Researcher: The target is a DUF3168 domain-containing protein from Bacillaceae, possibly just one domain of it, and the binder is a nanobody.

Target: MSEVKGLYDIDSLDIAYQLLINNEELMGLAGSPDKVFKYHVPEEHREKSPIIRLHPISELPTEYADNQQLGWDCILQIDVWDSQNARKIALKINELMKTIDFKQSTPTYEFDEETYLIRDGRRYRGTILADKDLQE

Starting design: QVQLQESGGGSVQAGGSLRLSCVASGSILILIRLDWYRQAPGKQRELVAGINFGDDTGYGDFVKGRFTISRDNAKNTVYLQMDSLKPEDTAVYYCAAVTLTSGRRIRRYWGHGTQVTVSS

Predicted structure:
């Protein structure tokens, strides 16, 4: 029997990615979903701001015991590069991440001397819960 | 609350085709997976096809390439194209959704089902 990728293969990066690319306001700020990348930004896109990149930091099973729940503690990094609006875009991303109860870190701002873009980098931490009956 | 609405069921002769639709609505942040199940009278419910938000698909062994699951990227809608239908495909077909709702909880929701009847 063929299996669809199930709950036990929770990928918080894909969840966050889908949350971002499906938001019309954020996509208006970014220009298109093609500005949102997982893991790395291809060379041909590195100067085509705005640029949004998501990459995983950790994804660990939670130790909370409940016969009815499973949990995963997730940390991911989301970086925004732009000449003028990196912070504005990152603030909208934070609003979206709050809808799944992910909390941001203190922002890091860096100026890229090669591209003349500003990077707004933030880590997001949250716990994803699922009922045990979703396991196969 | 999440609600699932199936449509597209009906009666068809063997060898015919039907297209089922399932629309998910309600307080959905992320649609993780949509599945079609079926249940014929006196039989256990069985998985027909599933699709996740990465467009990975899976099919029950009895499908043998006859059915295709797909989704509309702009909507919370999944389709099941059913070709080369056989009388043994007669069943109630159910949509099931695994969703992330507010509060970081992933849950499964079921539709009410739609009848598919295939006559010889």

How does the nanobody sit?

Modeller: Every structure and binding effect here is computed, so however plausible, none is a measurement. Numbering runs sequentially along each chain, with no antibody scheme. CDR3 makes most of the contacts: the backbones of binder R104 and I106 hydrogen-bond to L129 in a target strand, and its arginines form salt bridges with target D101 and D131. In CDR1 and CDR2, L29, I30 and F53 rest on the target's helical T99, L19 and Q18, respectively.

Researcher: Binder R105 has a salt bridge to target D131. Verdict on R105P?

Modeller: Predicted to be beneficial, so this becomes the working design, the one that new mutants are built on and compared with. Proline lies against target Q69, L129 and A130, while binder R104 loses its contacts with target D101 and T127. Close packing by the strand seems to outweigh the lost salt bridges.

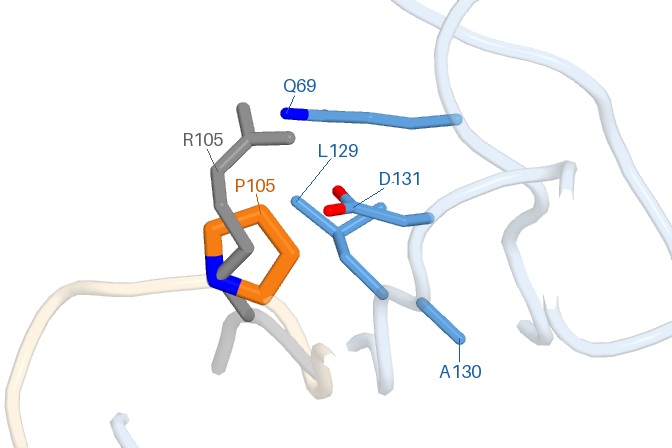
R105P beside target Q69, L129, A130 and D131, with the old side chain gray, the new one orange and target residues blue. The close-ups each come from a single predicted structure, whose polar contacts are dashed; the text goes by what most predictions agree on, which may be fewer bonds.

Researcher: Binder I106 sits on target A130 and L134, its backbone bonded to L129 and D131. Say whether I106L raises binding.

Modeller: It doesn't; predicted binding falls sharply, and no reliable pose emerges. Isoleucine branches next to the backbone and favors an extended strand, so leucine may spoil both the pairing and the fit.

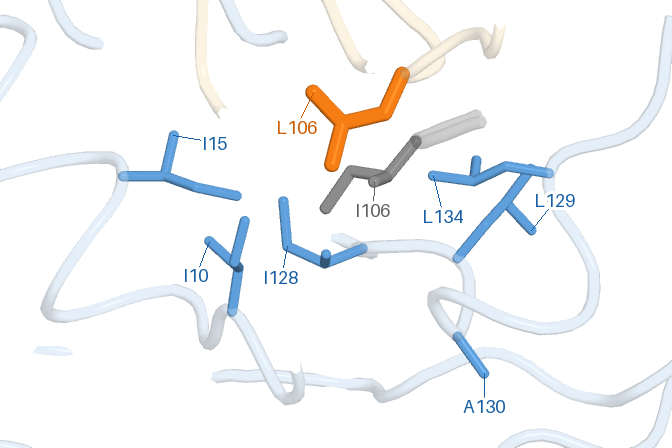
I106L among target I10, I15, I128, L129, A130 and L134.

Researcher: Binder D56, in CDR2, has no lasting contact with the target. Does D56K make this a weaker binder?

Modeller: Not weaker, just about equivalent in the prediction, so it isn't kept. The lysine only grazes target L7, which probably leaves the reversed charge little to act on.

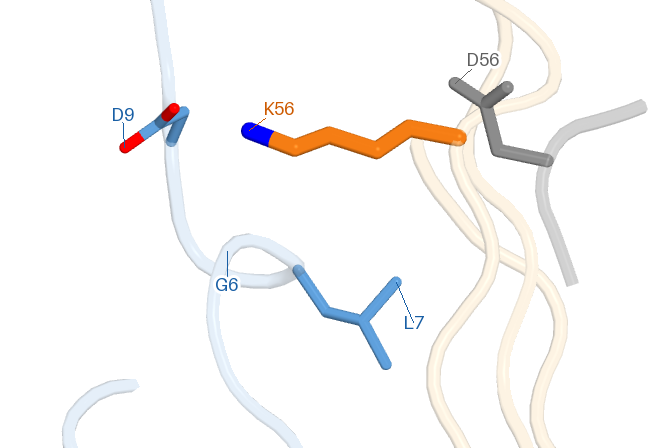
D56K with target G6, L7 and D9.

Researcher: Binder G58 just brushes target V4. Verdict on G58I?

Modeller: Computed as detrimental. Isoleucine meets target L7 and Y8, and the pose shifts. Binder I32 gains target I15, but binder L29, I30 and P105 lose target T99, I15 and Q69, respectively. In this setting the move apparently costs more than it brings.

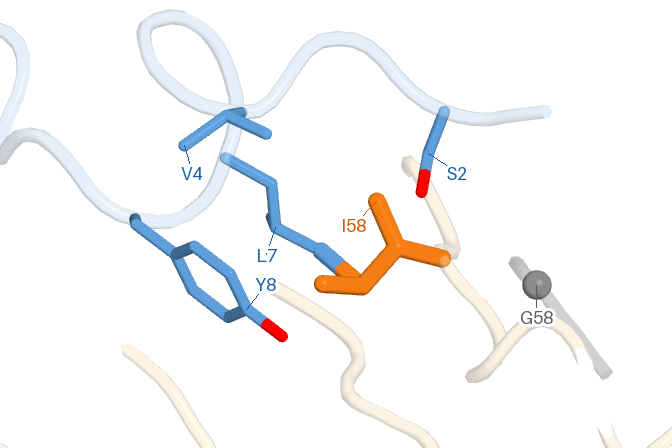
G58I with target S2, V4, L7 and Y8.

Researcher: Binder R104 now holds nothing consistently. Say whether R104P raises binding.

Modeller: It doesn't; it greatly lowers modelled binding, leaving no trustworthy pose. Lost contacts can't explain that. Consecutive prolines at 104 and 105 might constrain the loop too tightly.

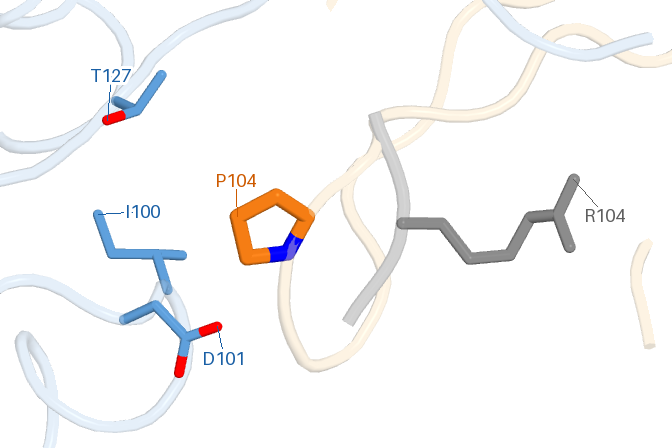
R104P near target I100, D101 and T127.

Researcher: Take I30V, D56K, R104P and P105Y together. Binder I30 touches target I15, D56 and R104 have no stable partners, and P105 touches target Q69, L129 and A130. Is this mutant a weaker binder?

Modeller: Not weaker; predicted stronger, in fact, and all four changes enter the working design. V30 rests on target Q18 and L19, while K56 stays unengaged. P104 lies on target D101 with a backbone bond to L129, and Y105 covers Q69 and L129. Proline may suit 104 once its neighbor is no longer proline, though no single change can take the credit.

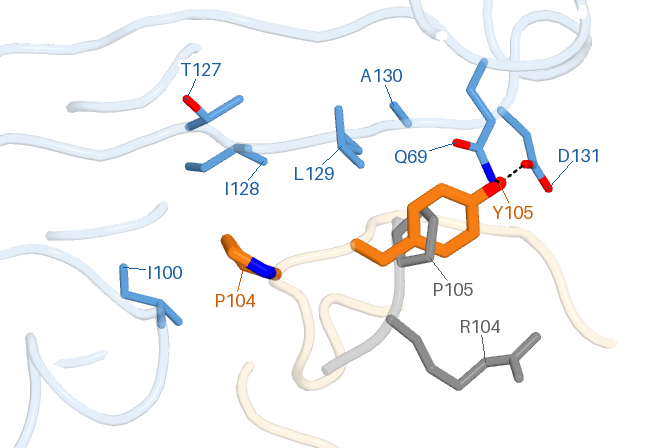
P105Y and R104P with target Q69, I100, T127, I128, L129, A130 and D131.

Researcher: Binder L29 leans on target L19. Verdict on L29I?

Modeller: Detrimental, by the prediction. Isoleucine only skims target L19, T99 and I100, although binder R108 gains a hydrogen bond to the backbone of target D133. Leucine's more distant branch probably reaches this helical surface better.

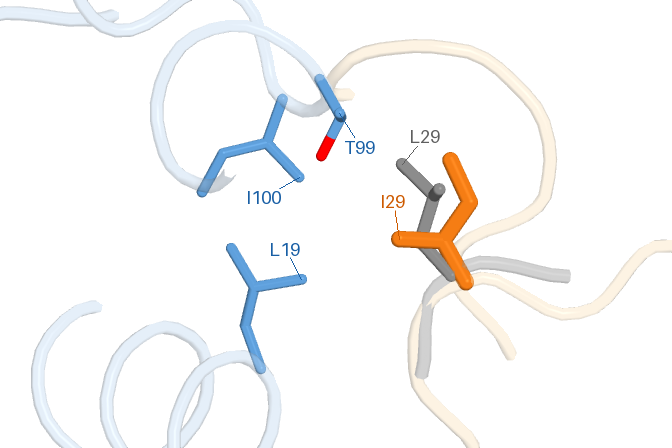
L29I facing target L19, T99 and I100.

Researcher: Binder P104 has its contacts with target D101 and L129, and binder R108 lies on target L134. Say whether P104L with R108M raises binding.

Modeller: It doesn't; expected binding drops steeply, with no dependable pose. The pair removes both a backbone constraint and a positive charge near an acidic stretch of the target, and either could be responsible.

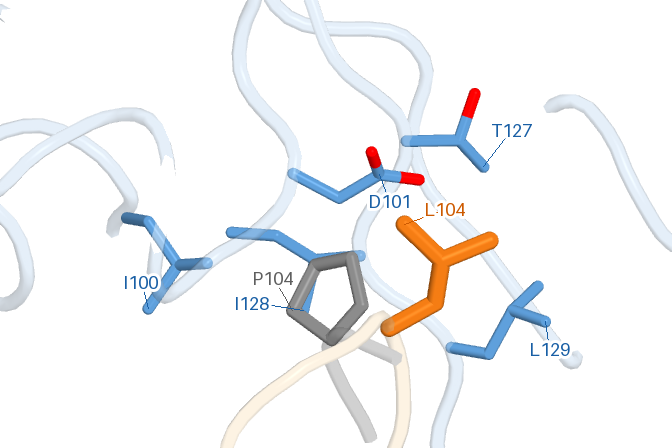
P104L with target I100, D101, T127, I128 and L129.

Researcher: Binder V30 contacts target Q18 and L19, and binder L100 contacts target I15. Do V30L and L100Y together weaken the binder?

Modeller: Yes, it is a much weaker binder in the model, and its placement is unresolved. Both side chains grow against the same target helix, so crowding is plausible, but I can't separate their effects.

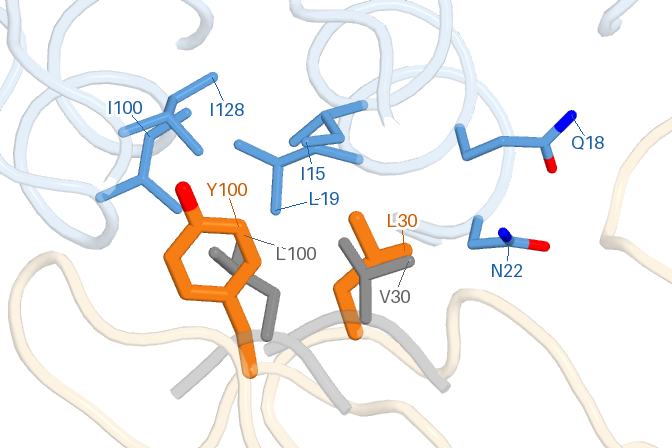
V30L and L100Y with target I15, Q18, L19, N22, I100 and I128.

Researcher: Binder F53 lies across target D14 and Q18, and L100 is still on target I15. Verdict on F53A plus L100F?

Modeller: Predicted to be detrimental. A53 retains only target Q18, which binder V30 loses. F100 reaches target I15, I100 and I128, binder I32 gains I15, and binder R33 bonds to the backbone of target L134. Losing the ring at 53 may outweigh these gains, though F100 could share the blame.

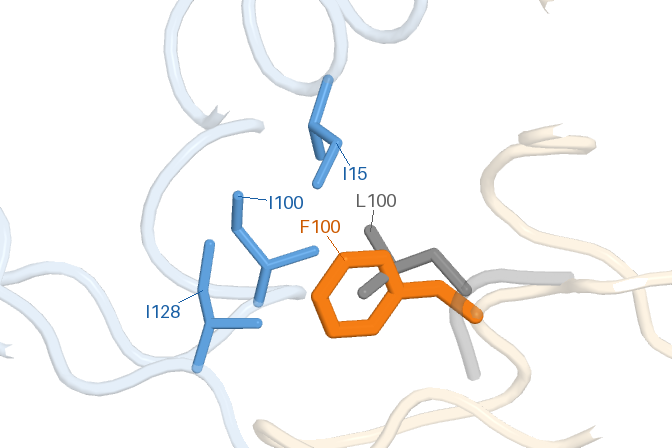
L100F with target I15, I100 and I128.

Researcher: In the present working design, binder G58 lightly touches target M1, E3 and V4. Say whether G58I raises binding here.

Modeller: It does, as computed, and it is carried forward. The pose shifts and I58 settles on target Y8. Binder N52 bonds to the Y8 backbone, the backbone of binder L29 bonds to target N22, and binder I32 gains target I15. The same change hurt earlier, so the intervening changes presumably let the nanobody accommodate a shift.

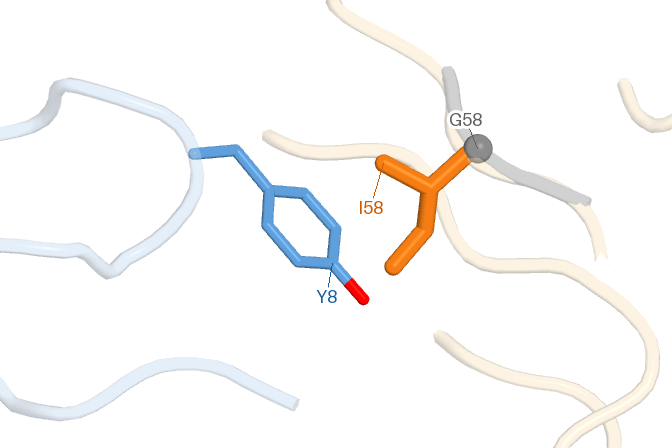
G58I beside target Y8, with the old binder laid onto the new pose.

Researcher: Binder F53 now spans target I10, D14 and Q18. Does F53L make a weaker binder?

Modeller: Yes, far weaker in the prediction. Leucine touches target D14, I15 and Q18, and binder I106 picks up target I10, but binder N52 loses target Y8 and I10, hydrogen bond included. The broad ring may hold CDR2 in place against the target's N-terminal loop.

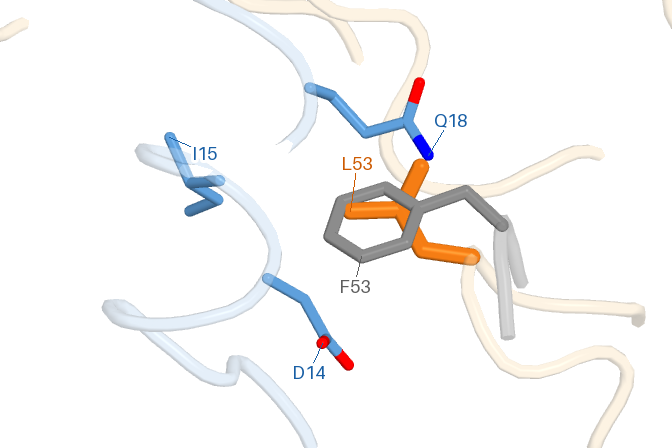
F53L with target D14, I15 and Q18, the old binder laid onto the new pose.

Researcher: Binder R33 rests on target Y8, and binder G54 is only just in reach of target I10. Verdict on R33A with G54N?

Modeller: Modelled as beneficial, and both join the working design. A33 keeps the contact with target Y8, and binder D35 now meets that ring too. N54 merely skims target I10 and D14. Removing the long arginine may let Y8 nestle closer, but neither change is tested alone.

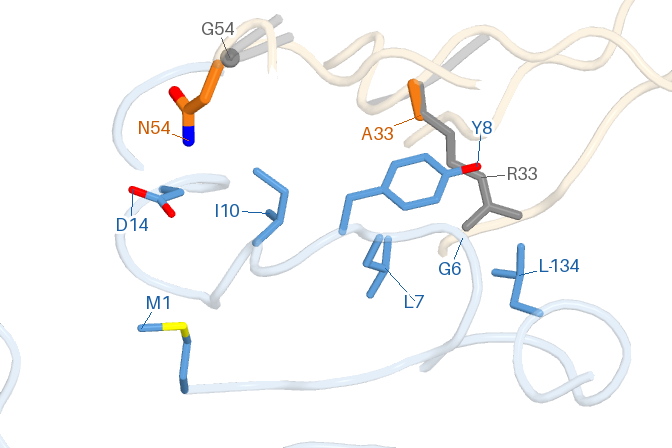
R33A and G54N with target M1, G6, L7, Y8, I10, D14 and L134.

Researcher: Binder R108 lies along target L134 and hydrogen-bonds to the D133 backbone. Say whether R108Y raises binding.

Modeller: It doesn't; it lowers predicted binding. Tyrosine gives up both contacts and hardly reaches target K5, and binder D35 loses target Y8. Arginine probably suits the site because its flexible stem can pack while its tip donates hydrogen bonds.

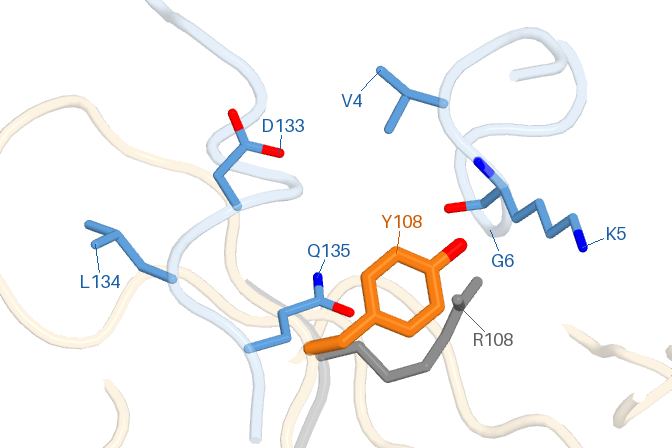
R108Y with target V4, K5, G6, D133, L134 and Q135.

Researcher: Binder K56 now forms a salt bridge with target D9. Binder I106 contacts target L7, I128, A130 and L134 while pairing with the strand. Do K56Q and I106F together give a weaker binder?

Modeller: Yes, a far weaker one is predicted. Q56 loses the bridge and just grazes target L7. F106 keeps the backbone bonds but loses L7, and binder N52 slips from target Y8 to L7. Even with binder L47 gaining target V4, the hold on that loop seems disturbed, by either change or both.

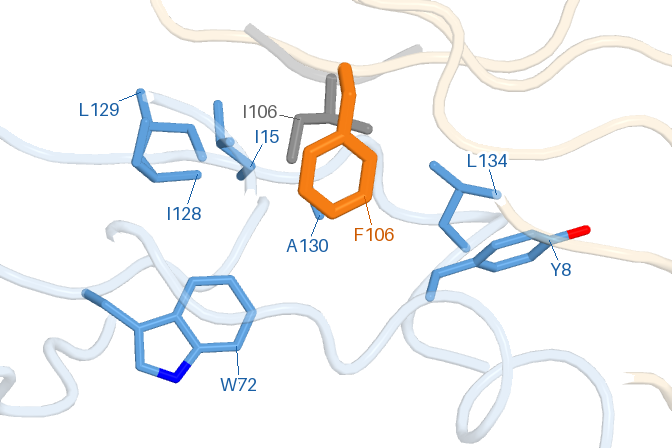
I106F with target Y8, I15, W72, I128, L129, A130 and L134.

Researcher: The binder's own T99, in CDR3, makes no regular target contact. Verdict on T99A?

Modeller: Neutral in the model, and threonine stays. Alanine finds no partner either, so this side chain likely contributes little to the interface.

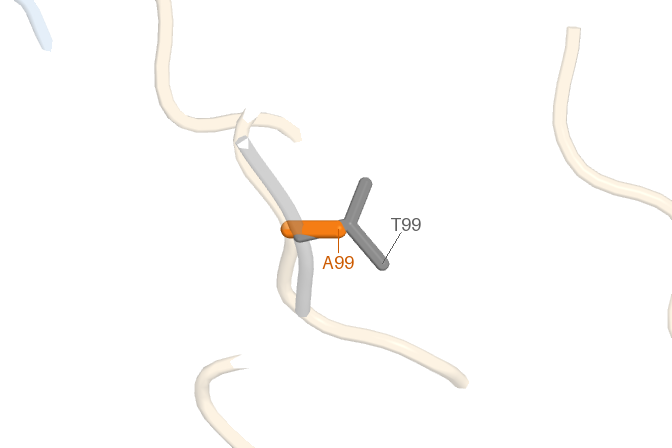
T99A, with no target residue close enough to be drawn.

Researcher: Binder I32 sits against target L7 and I15, and binder P104 still meets target D101 and bonds to L129. Say whether I32T with P104N raises binding.

Modeller: It doesn't; computed binding goes down. T32 makes only faint contact with target I10. N104 keeps the L129 bond and adds one to the backbone of target T127, and binder Y105 gains target Q69. Binder N52, however, trades target Y8 and I10 for L7. A polar residue on the hydrophobic patch is a likely cost, though losing proline may matter too.

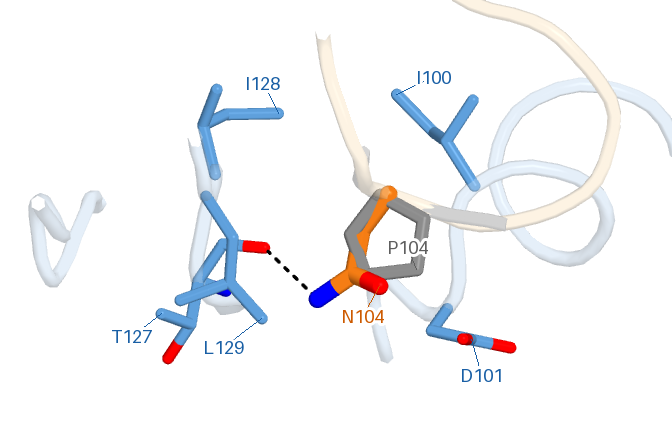
P104N with target I100, D101, T127, I128 and L129.

Researcher: Which design comes out best overall?

Modeller: The one carrying I30V, R33A, G54N, D56K, G58I, R104P and R105Y. It is predicted to bind far better than the start, with moderate confidence in its interface.

Final design: QVQLQESGGGSVQAGGSLRLSCVASGSILVLIALDWYRQAPGKQRELVAGINFNDKTIYGDFVKGRFTISRDNAKNTVYLQMDSLKPEDTAVYYCAAVTLTSGPYIRRYWGHGTQVTVSS

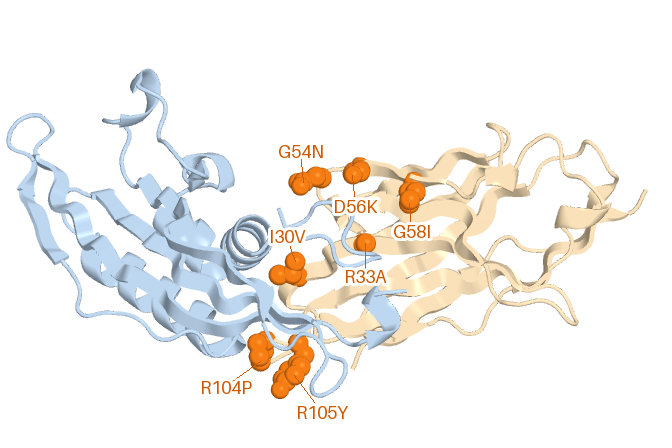
The whole final complex, with the target pale blue, the binder pale orange and side chains that differ from the start as orange spheres.

Researcher: So what does this target want from a binder?

Modeller: The predictions favor a CDR3 that pairs backbone to backbone with target L129 and D131, with isoleucine at binder 106 filling the hydrophobic site formed by target L7, I128, A130 and L134. They favor proline at 104 when tyrosine follows it, and arginines at 107 and 108 for target D131 and the D133 backbone.

On the target's helices, they favor aliphatic side chains at binder 29, 30, 32 and 100, and phenylalanine at 53. Around target Y8, the favored arrangement has a small residue at binder 33, hydrogen bonds from D35 and N52, and I58 against the ring, with K56 reaching target D9. Several of these arrive in groups, and P104 and I58 depend on their surroundings.

They disfavor consecutive prolines at 104 and 105, enlarging 30 and 100 together, replacing the ring at 53 or the arginine at 108, and even conservative-looking swaps between leucine and isoleucine at 29 and 106.